# Minibinder variants against a cytoplasmic protein

Sequence of the target, a cytoplasmic protein: MQTFLPHASFAASAAVLDPRRLGKQRVEALQVLRAITVPDYGWRHHPAAKMWRGYVPALTAYSLAVTDAWIEAGYADTVRPQLLAFAPEVDGVAQADLELPPWIGDEAVHRSHRSNLVRKDPEFYGPLFPEVPPDLPYVWPPATR

Sequence of the starting binder: SSEEAYALMAAVVEALRQDFEEEMRNIEADFRRRLAAGEEGARQILEADQRMARDIFRAFVAMVAEQVREYEASQ

Modelled complex:
């Protein structure tokens, strides 16, 4: 389970994901939102949930960015209303106006995500991230909340 | 079309399966490293991590299955 952020920008990250990753990311983002908001959710201790704990508006904005890219690519979606319900106030809000987890913009985090994407599909991501080795481990910083 | 919708949902499940298989490989590699280092509890960590990875994968597949049913109800 991962919230892919090859870049600090949510929109830039969504724009570079391949169709399989983009579609998958909608479903995973919804589960991370549930993991940090629903009491006794089975995944509340997962590293991806810990990265976003206390940052529901930011994660909602991320989830809308990946879902909107999926819709703009012409694919059907039924998840957007469920995502938006976590933080309706973020719809149309610029990322710069959101309170973000402190690891957003940490190159070690974003580089580890680019590395993993290159490993998953070297033909698609290799040209996009040519200086990034395919074997870096994920970096999983917790949110400070 | 309905064929395109099902094909996209199947492609998403395949991506989830690939992520699950990668997670399982990483868990096994971590187990081997812990054994080689003589760490206590390496087996218990392996089994806990494998159980969590399976539960995550099952929940994702269940969520995709729910979306398929909602799509069918809308047809």
């Amino acid at each position: 389970m991962q919230t892919f952020l090859p870049h600090a920008s949510f929109a830039a990250s969504a724009a570079v994901l391949d169709p399989r990753r983009l579609g998958k990311q909608r479903v995973e983002a919804l589960q991370v939102l549930r993991a940090i908001t629903v009491p006794d959710y089975g995944w509340r201790h997962h590293p991806a949930a810990k990265m976003w704990r206390g940052y529901v508006p930011a994660l909602t904005a991320y989830s809308l960015a990946v879902t909107d890219a999926w819709i703009e690519a012409g694919y059907a979606d039924t998840v957007r209303p469920q995502l938006l319900a976590f933080a309706p106030e973020v719809d149309g809000v610029a990322q710069a106006d959101l309170e973000l987890p402190p690891w957003i913009g940490d190159e070690a985090v974003h580089r580890s995500h680019r590395s993993n994407l290159v490993r998953k599909d070297p033909e698609f991501y290799g040209p996009l991230f040519p200086e990034v080795p395919p074997d870096l481990p994920y970096v999983w910083p917790p949110a400070t909340r | 079309s309905s064929e395109e919708a099902y094909a996209l949902m199947a492609a998403v499940v395949e991506a989830l399966r690939q992520d699950f298989e990668e997670e399982m490989r990483n868990i096994e590699a971590d187990f081997r490293r812990r054994l080689a280092a003589g760490e206590e509890g390496a087996r218990q960590i392996l089994e806990a991590d494998q159980r969590m990875a399976r539960d995550i994968f099952r929940a994702f597949v269940a969520m995709v299955a729910e979306q398929v049913r909602e799509y069918e109800a809308s047809q």

All structures and effects on binding are computed, so they are presumably reasonable estimates rather than measurements.

## The helical faces toward target V27, W43 and A76

The model output for V64F is essentially unaltered binding. V64, on binder helix 2, only grazes target V27, and the larger phenylalanine finds no lasting partner. The starting design is retained.

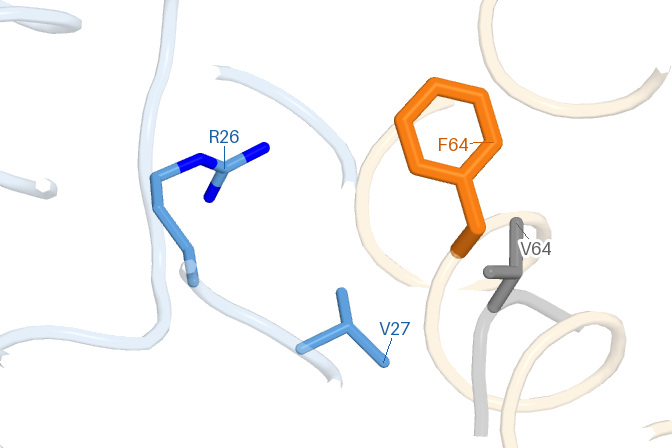
V64F near target R26 and V27, with the old side chain gray, the new one orange and target residues blue. In every panel, a dashed line is a polar contact in that particular model; the text counts only contacts that most of the models share.

V12Q+Q18F+A59Y is predicted to be unfavorable and is dropped. Beforehand, binder V12 rests against target G23 and K24, Q18 brushes target R20, and A59 meets target W43. The mutant cannot be placed reliably, so its contacts offer no explanation.

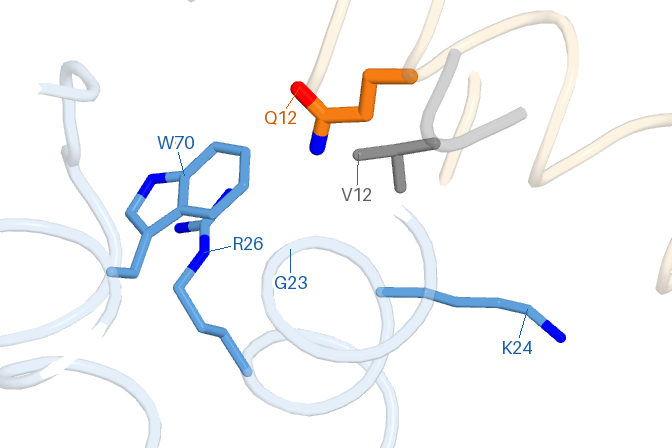
V12Q with target G23, K24, R26 and W70.

For A5Y, the model expects binding to rise. A5, early in helix 1, has no stable contact, whereas tyrosine reaches target A76, plausibly extending the buried surface. Binder M9 also gains contact with target W70, and binder M52 with target W43. This mutant becomes the best design so far.

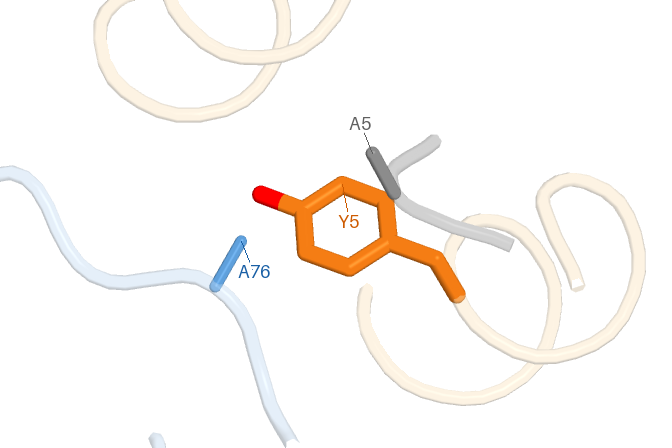
A5Y beside target A76.

With D55L, the modelled complex is likely looser than with the best design so far. D55 on helix 2 lies against target W43. Leucine might seem suited to an aromatic neighbor, but no dependable pose emerges and the cause is unclear. Aspartate stays.

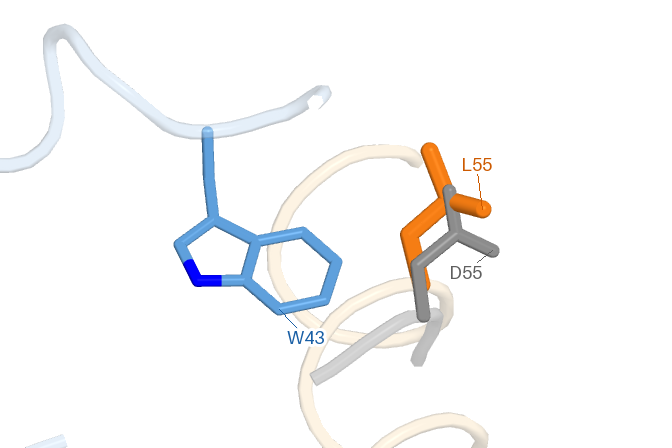
D55L beside target W43.

Relative to the best design so far, E22R+D55F+I56Y is predicted to strongly disfavor complex formation and is discarded. Binder E22 forms salt bridges with target R119 and K120, while binder D55 and I56 adjoin target W43. Arginine at position 22 could repel that basic patch, although the mutant's placement is uncertain and the aromatic substitutions may also contribute.

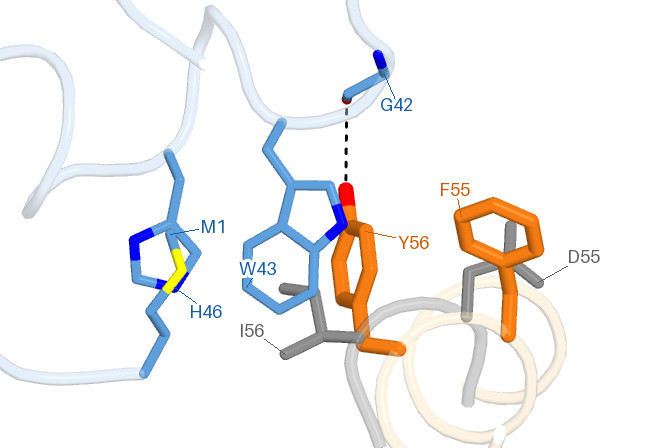
I56Y and D55F with target M1, G42, W43 and H46.

When A59V is introduced, predicted affinity rises. Valine keeps this helix 2 position against target W43 and also reaches target Q31, suggesting that a compact branched side chain fills space alanine leaves open. A59V is carried forward with A5Y.

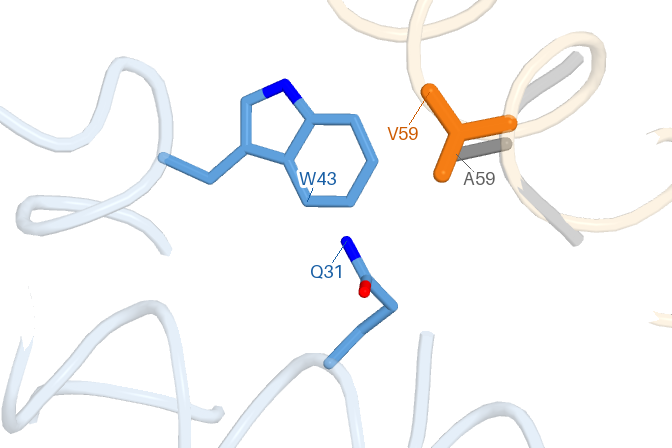
A59V with target Q31 and W43.

## The surface around target R20, W70 and T78

The model output for Y5F+M9Y+A11E is severely impaired binding. On helix 1, F5 still touches target A76, Y9 keeps target W70 and adds hydrogen bonds to target R26 and the A76 backbone, and E11 adds a salt bridge to target R20. These contacts do not explain the loss, though new polar pairs need not repay the cost of shedding water. None of the mutations is kept.

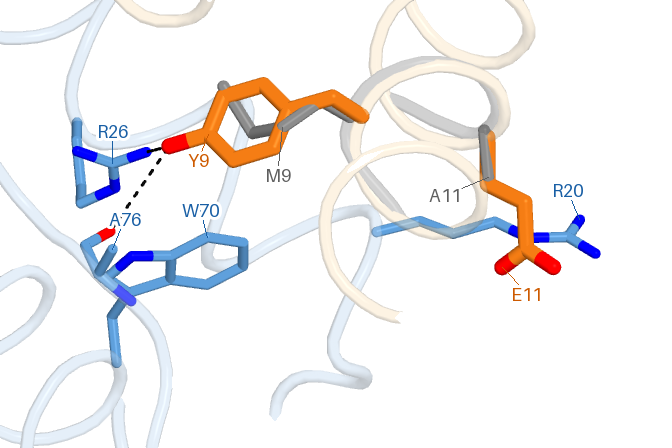
M9Y and A11E with target R20, R26, W70 and A76.

D55M+Q67L+E70P is computed to be unfavorable and is set aside. The hydrogen bonds from binder Q67 to target R26 and from binder E70 to target T78 disappear. In a shifted pose, M55 meets target G42, L67 meets target V27, and P70 lies along target A76 to T78, while binder Y5 trades target A76 for Y75. Lost hydrogen bonding or distortion of helix 2 by proline could be responsible.

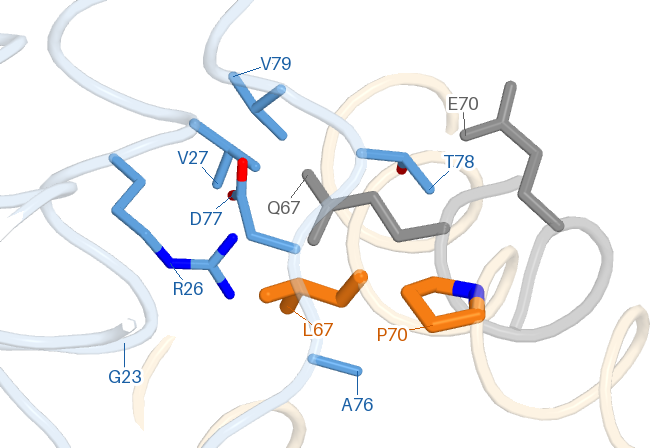
Q67L and E70P with target R26, V27 and A76 through V79.

For L8M, the model expects binding to rise sharply. Leucine at this helix 1 position contacts target P19, W70 and Y75. Methionine preserves these and adds target R20, while binder V12 gains target W70. The flexible, unbranched chain probably fits this largely nonpolar pocket more closely. L8M joins the best design so far.

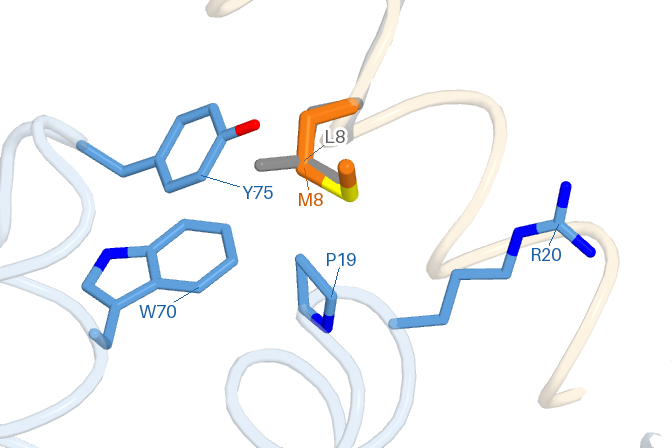
L8M among target P19, R20, W70 and Y75.

With E70D, the modelled complex is likely about as tight as with the best design so far. The shorter acid, near the end of helix 2, still touches target T78 but no longer hydrogen bonds to it, suggesting that this bond contributes little. E70 stays.

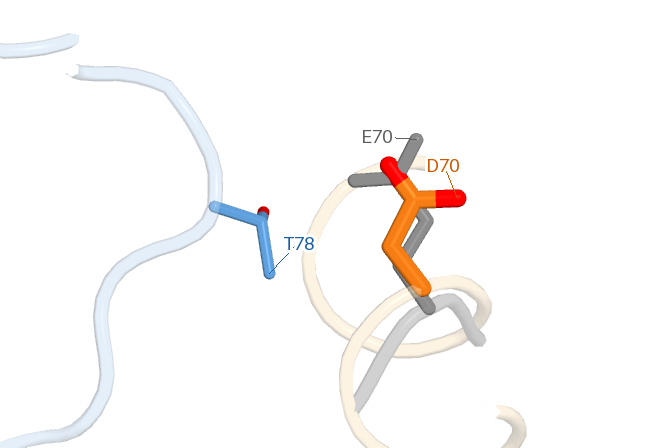
E70D beside target T78.

Relative to the best design so far, L16G+E66Q+E70D seems, in the model, to favor complex formation. Binder L16 leans on target K24, which glycine scarcely reaches. Binder D19 now settles against K24, gains a salt bridge to target R21 and is no longer close to the like charge of target E28, although binder V59 and F60 lose target Q31 and M1, respectively. Position 66 has no persistent contact either way, and E70D alone is neutral. Removing leucine may therefore make room for better charge pairing, but L16G is not tested alone. All three mutations are carried forward.

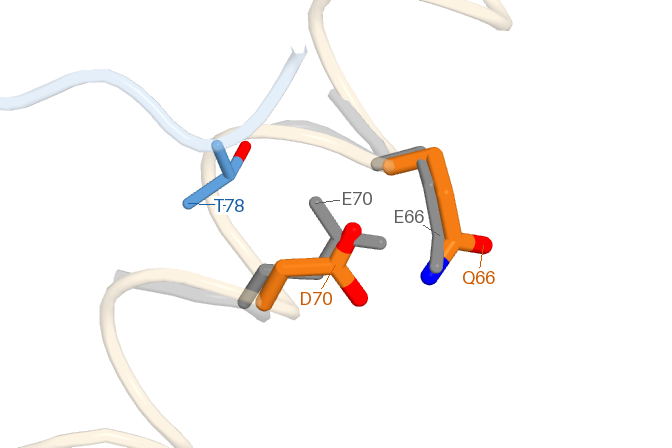
E70D and E66Q with target T78.

When E4K is introduced, predicted affinity holds. Glutamate at the start of helix 1 only skims target Y75, whereas lysine lies against it. This peripheral contact apparently adds little, and E4 is retained.

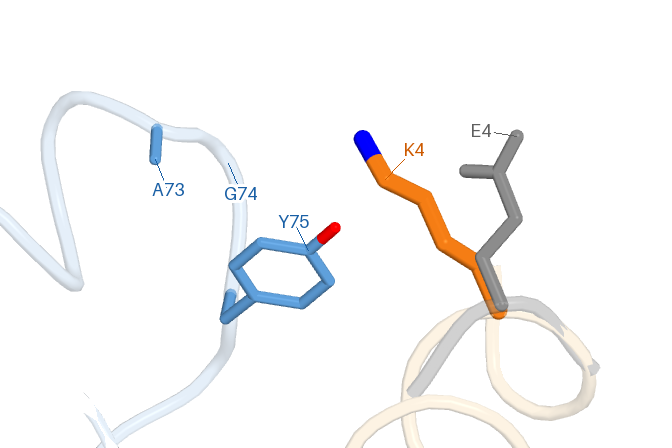
E4K with target A73, G74 and Y75.

## The target's basic patch and the surface near Q31

The model output for D19P+E22D+Q67M is greatly impaired binding. Binder D19 loses its salt bridges to target R21, K24 and K120, position 22 loses those to target R119 and K120, and position 67 leaves target R26 and V79. The pose shifts, and none of the new residues holds a contact. Proline may disturb helix 1 and aspartate may be too short, but the effects cannot be separated. The mutant is rejected.

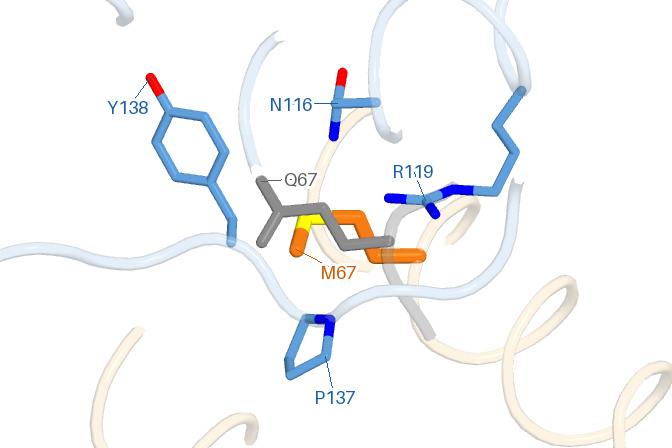
Q67M, with the old binder overlaid on the new pose, near target N116, R119, P137 and Y138.

F60Q has no appreciable predicted effect. Phenylalanine on helix 2 contacts target K24 and V27, while glutamine keeps V27 and hydrogen bonds to target Q31. The polar interaction may offset the lost ring packing. F60 stays.

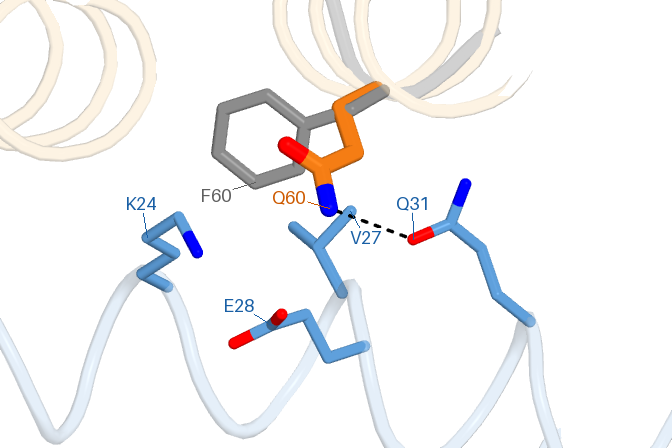
F60Q with target K24, V27, E28 and Q31.

For D19L+E22R+I56R, the model expects binding to fall steeply. The binder adopts a different pose, without the salt bridges of D19 and E22 or the contacts of I56 with target M1, Q31 and W43, and the replacements find no stable partners. Removing acids and adding positive charge opposite a basic surface is a plausible cause, as is lost nonpolar packing at position 56. The mutations are dropped.

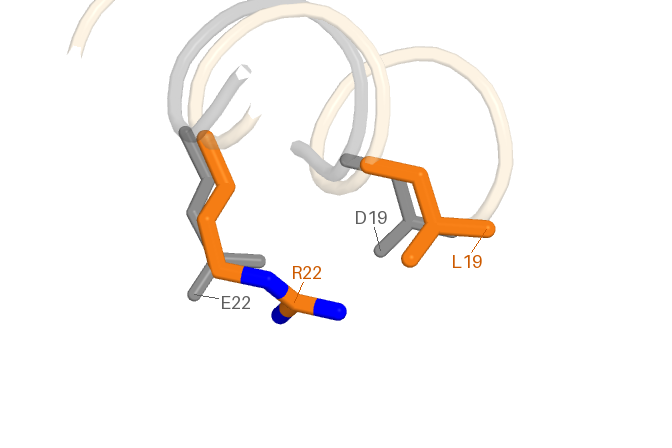
D19L and E22R, with the old binder overlaid on the new pose and no target residue near enough to draw.

## The aromatic patches at target W43 and Y75

With D55L in the current background, the modelled complex is likely no tighter or looser than with the best design so far. Leucine keeps aspartate's contact with target W43 and adds target G42. The same mutation is unfavorable in the earlier background, so its effect appears to depend on the rest of the binder. D55 is retained.

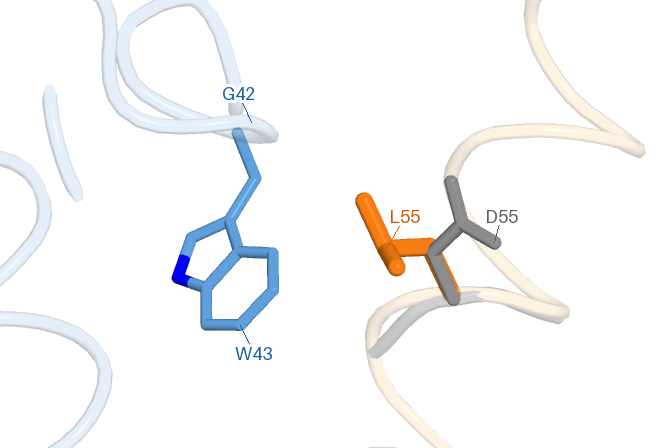
D55L with target G42 and W43.

Relative to the best design so far, M8Y+G16Q+M52Y is predicted to disfavor complex formation and is not adopted. Binder Q16 hydrogen bonds to target K24, and Y52 to the backbone of target W43 and H46. However, binder Y8 keeps only target Y75 from methionine's pocket, and binder M9, V12 and D19 lose packing against target W70, R20 and K24, respectively. A rigid ring may fit the pocket poorly, and a side chain at position 16 may again crowd D19, though neither effect is isolated.

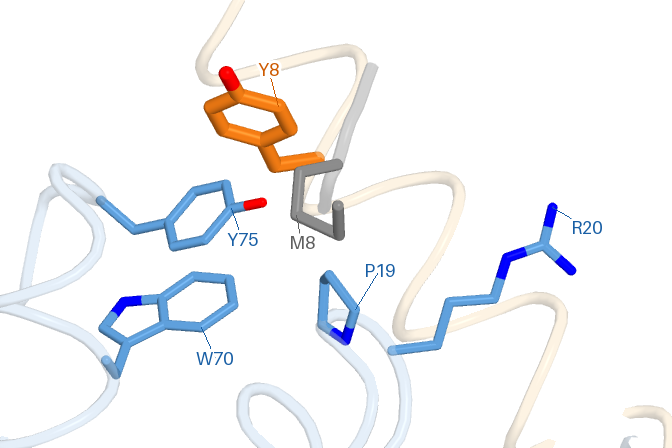
M8Y with target P19, R20, W70 and Y75.

## The whole interface

The best design overall carries A5Y+L8M+L16G+A59V+E66Q+E70D. It is predicted to bind far better than the starting design, and its interface is modelled with confidence.

Its sequence: SSEEYYAMMAAVVEAGRQDFEEEMRNIEADFRRRLAAGEEGARQILEADQRMARDIFRVFVAMVAQQVRDYEASQ

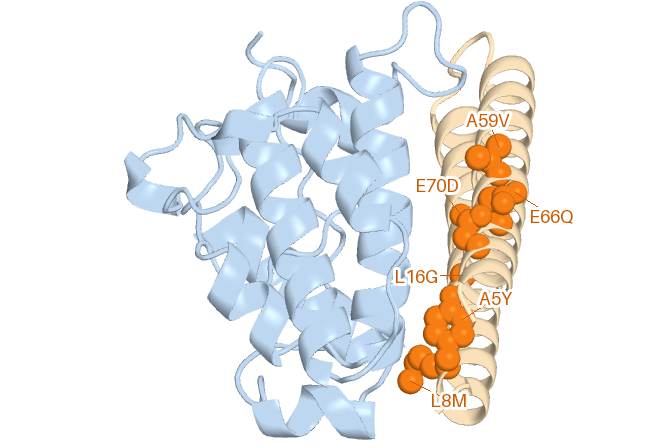
The whole final complex, with the target pale blue, the binder pale orange and side chains that differ from the start as orange spheres.

On helix 1, the predictions favor nonpolar packing followed by acidic residues. The clearest preferences are a flexible methionine at position 8, among target P19, R20, W70 and Y75, and a tyrosine at position 5 that reaches target A76, with binder M9 and V12 completing the surface. Binder D19 and E22 pair with the basic patch of target R21, K24, R119 and K120, possibly helped by a minimal residue at position 16.

On helix 2, the predictions favor a compact hydrophobic side chain such as valine at position 59, alongside binder M52 and I56 around target W43. Binder M63 covers target V27, L30 and Q31, and binder Q67 hydrogen bonds to target R26. Positions 4, 60, 64 and 70 tolerate the single substitutions examined.

The predictions disfavor combinations that remove or reverse the charges at positions 19 and 22, put proline in either helix, or bring tyrosine to position 8 or 9 or glutamine to position 12, although each of these is seen only alongside other mutations. Added hydrogen bonds or salt bridges are not in themselves a reliable sign of tighter predicted binding.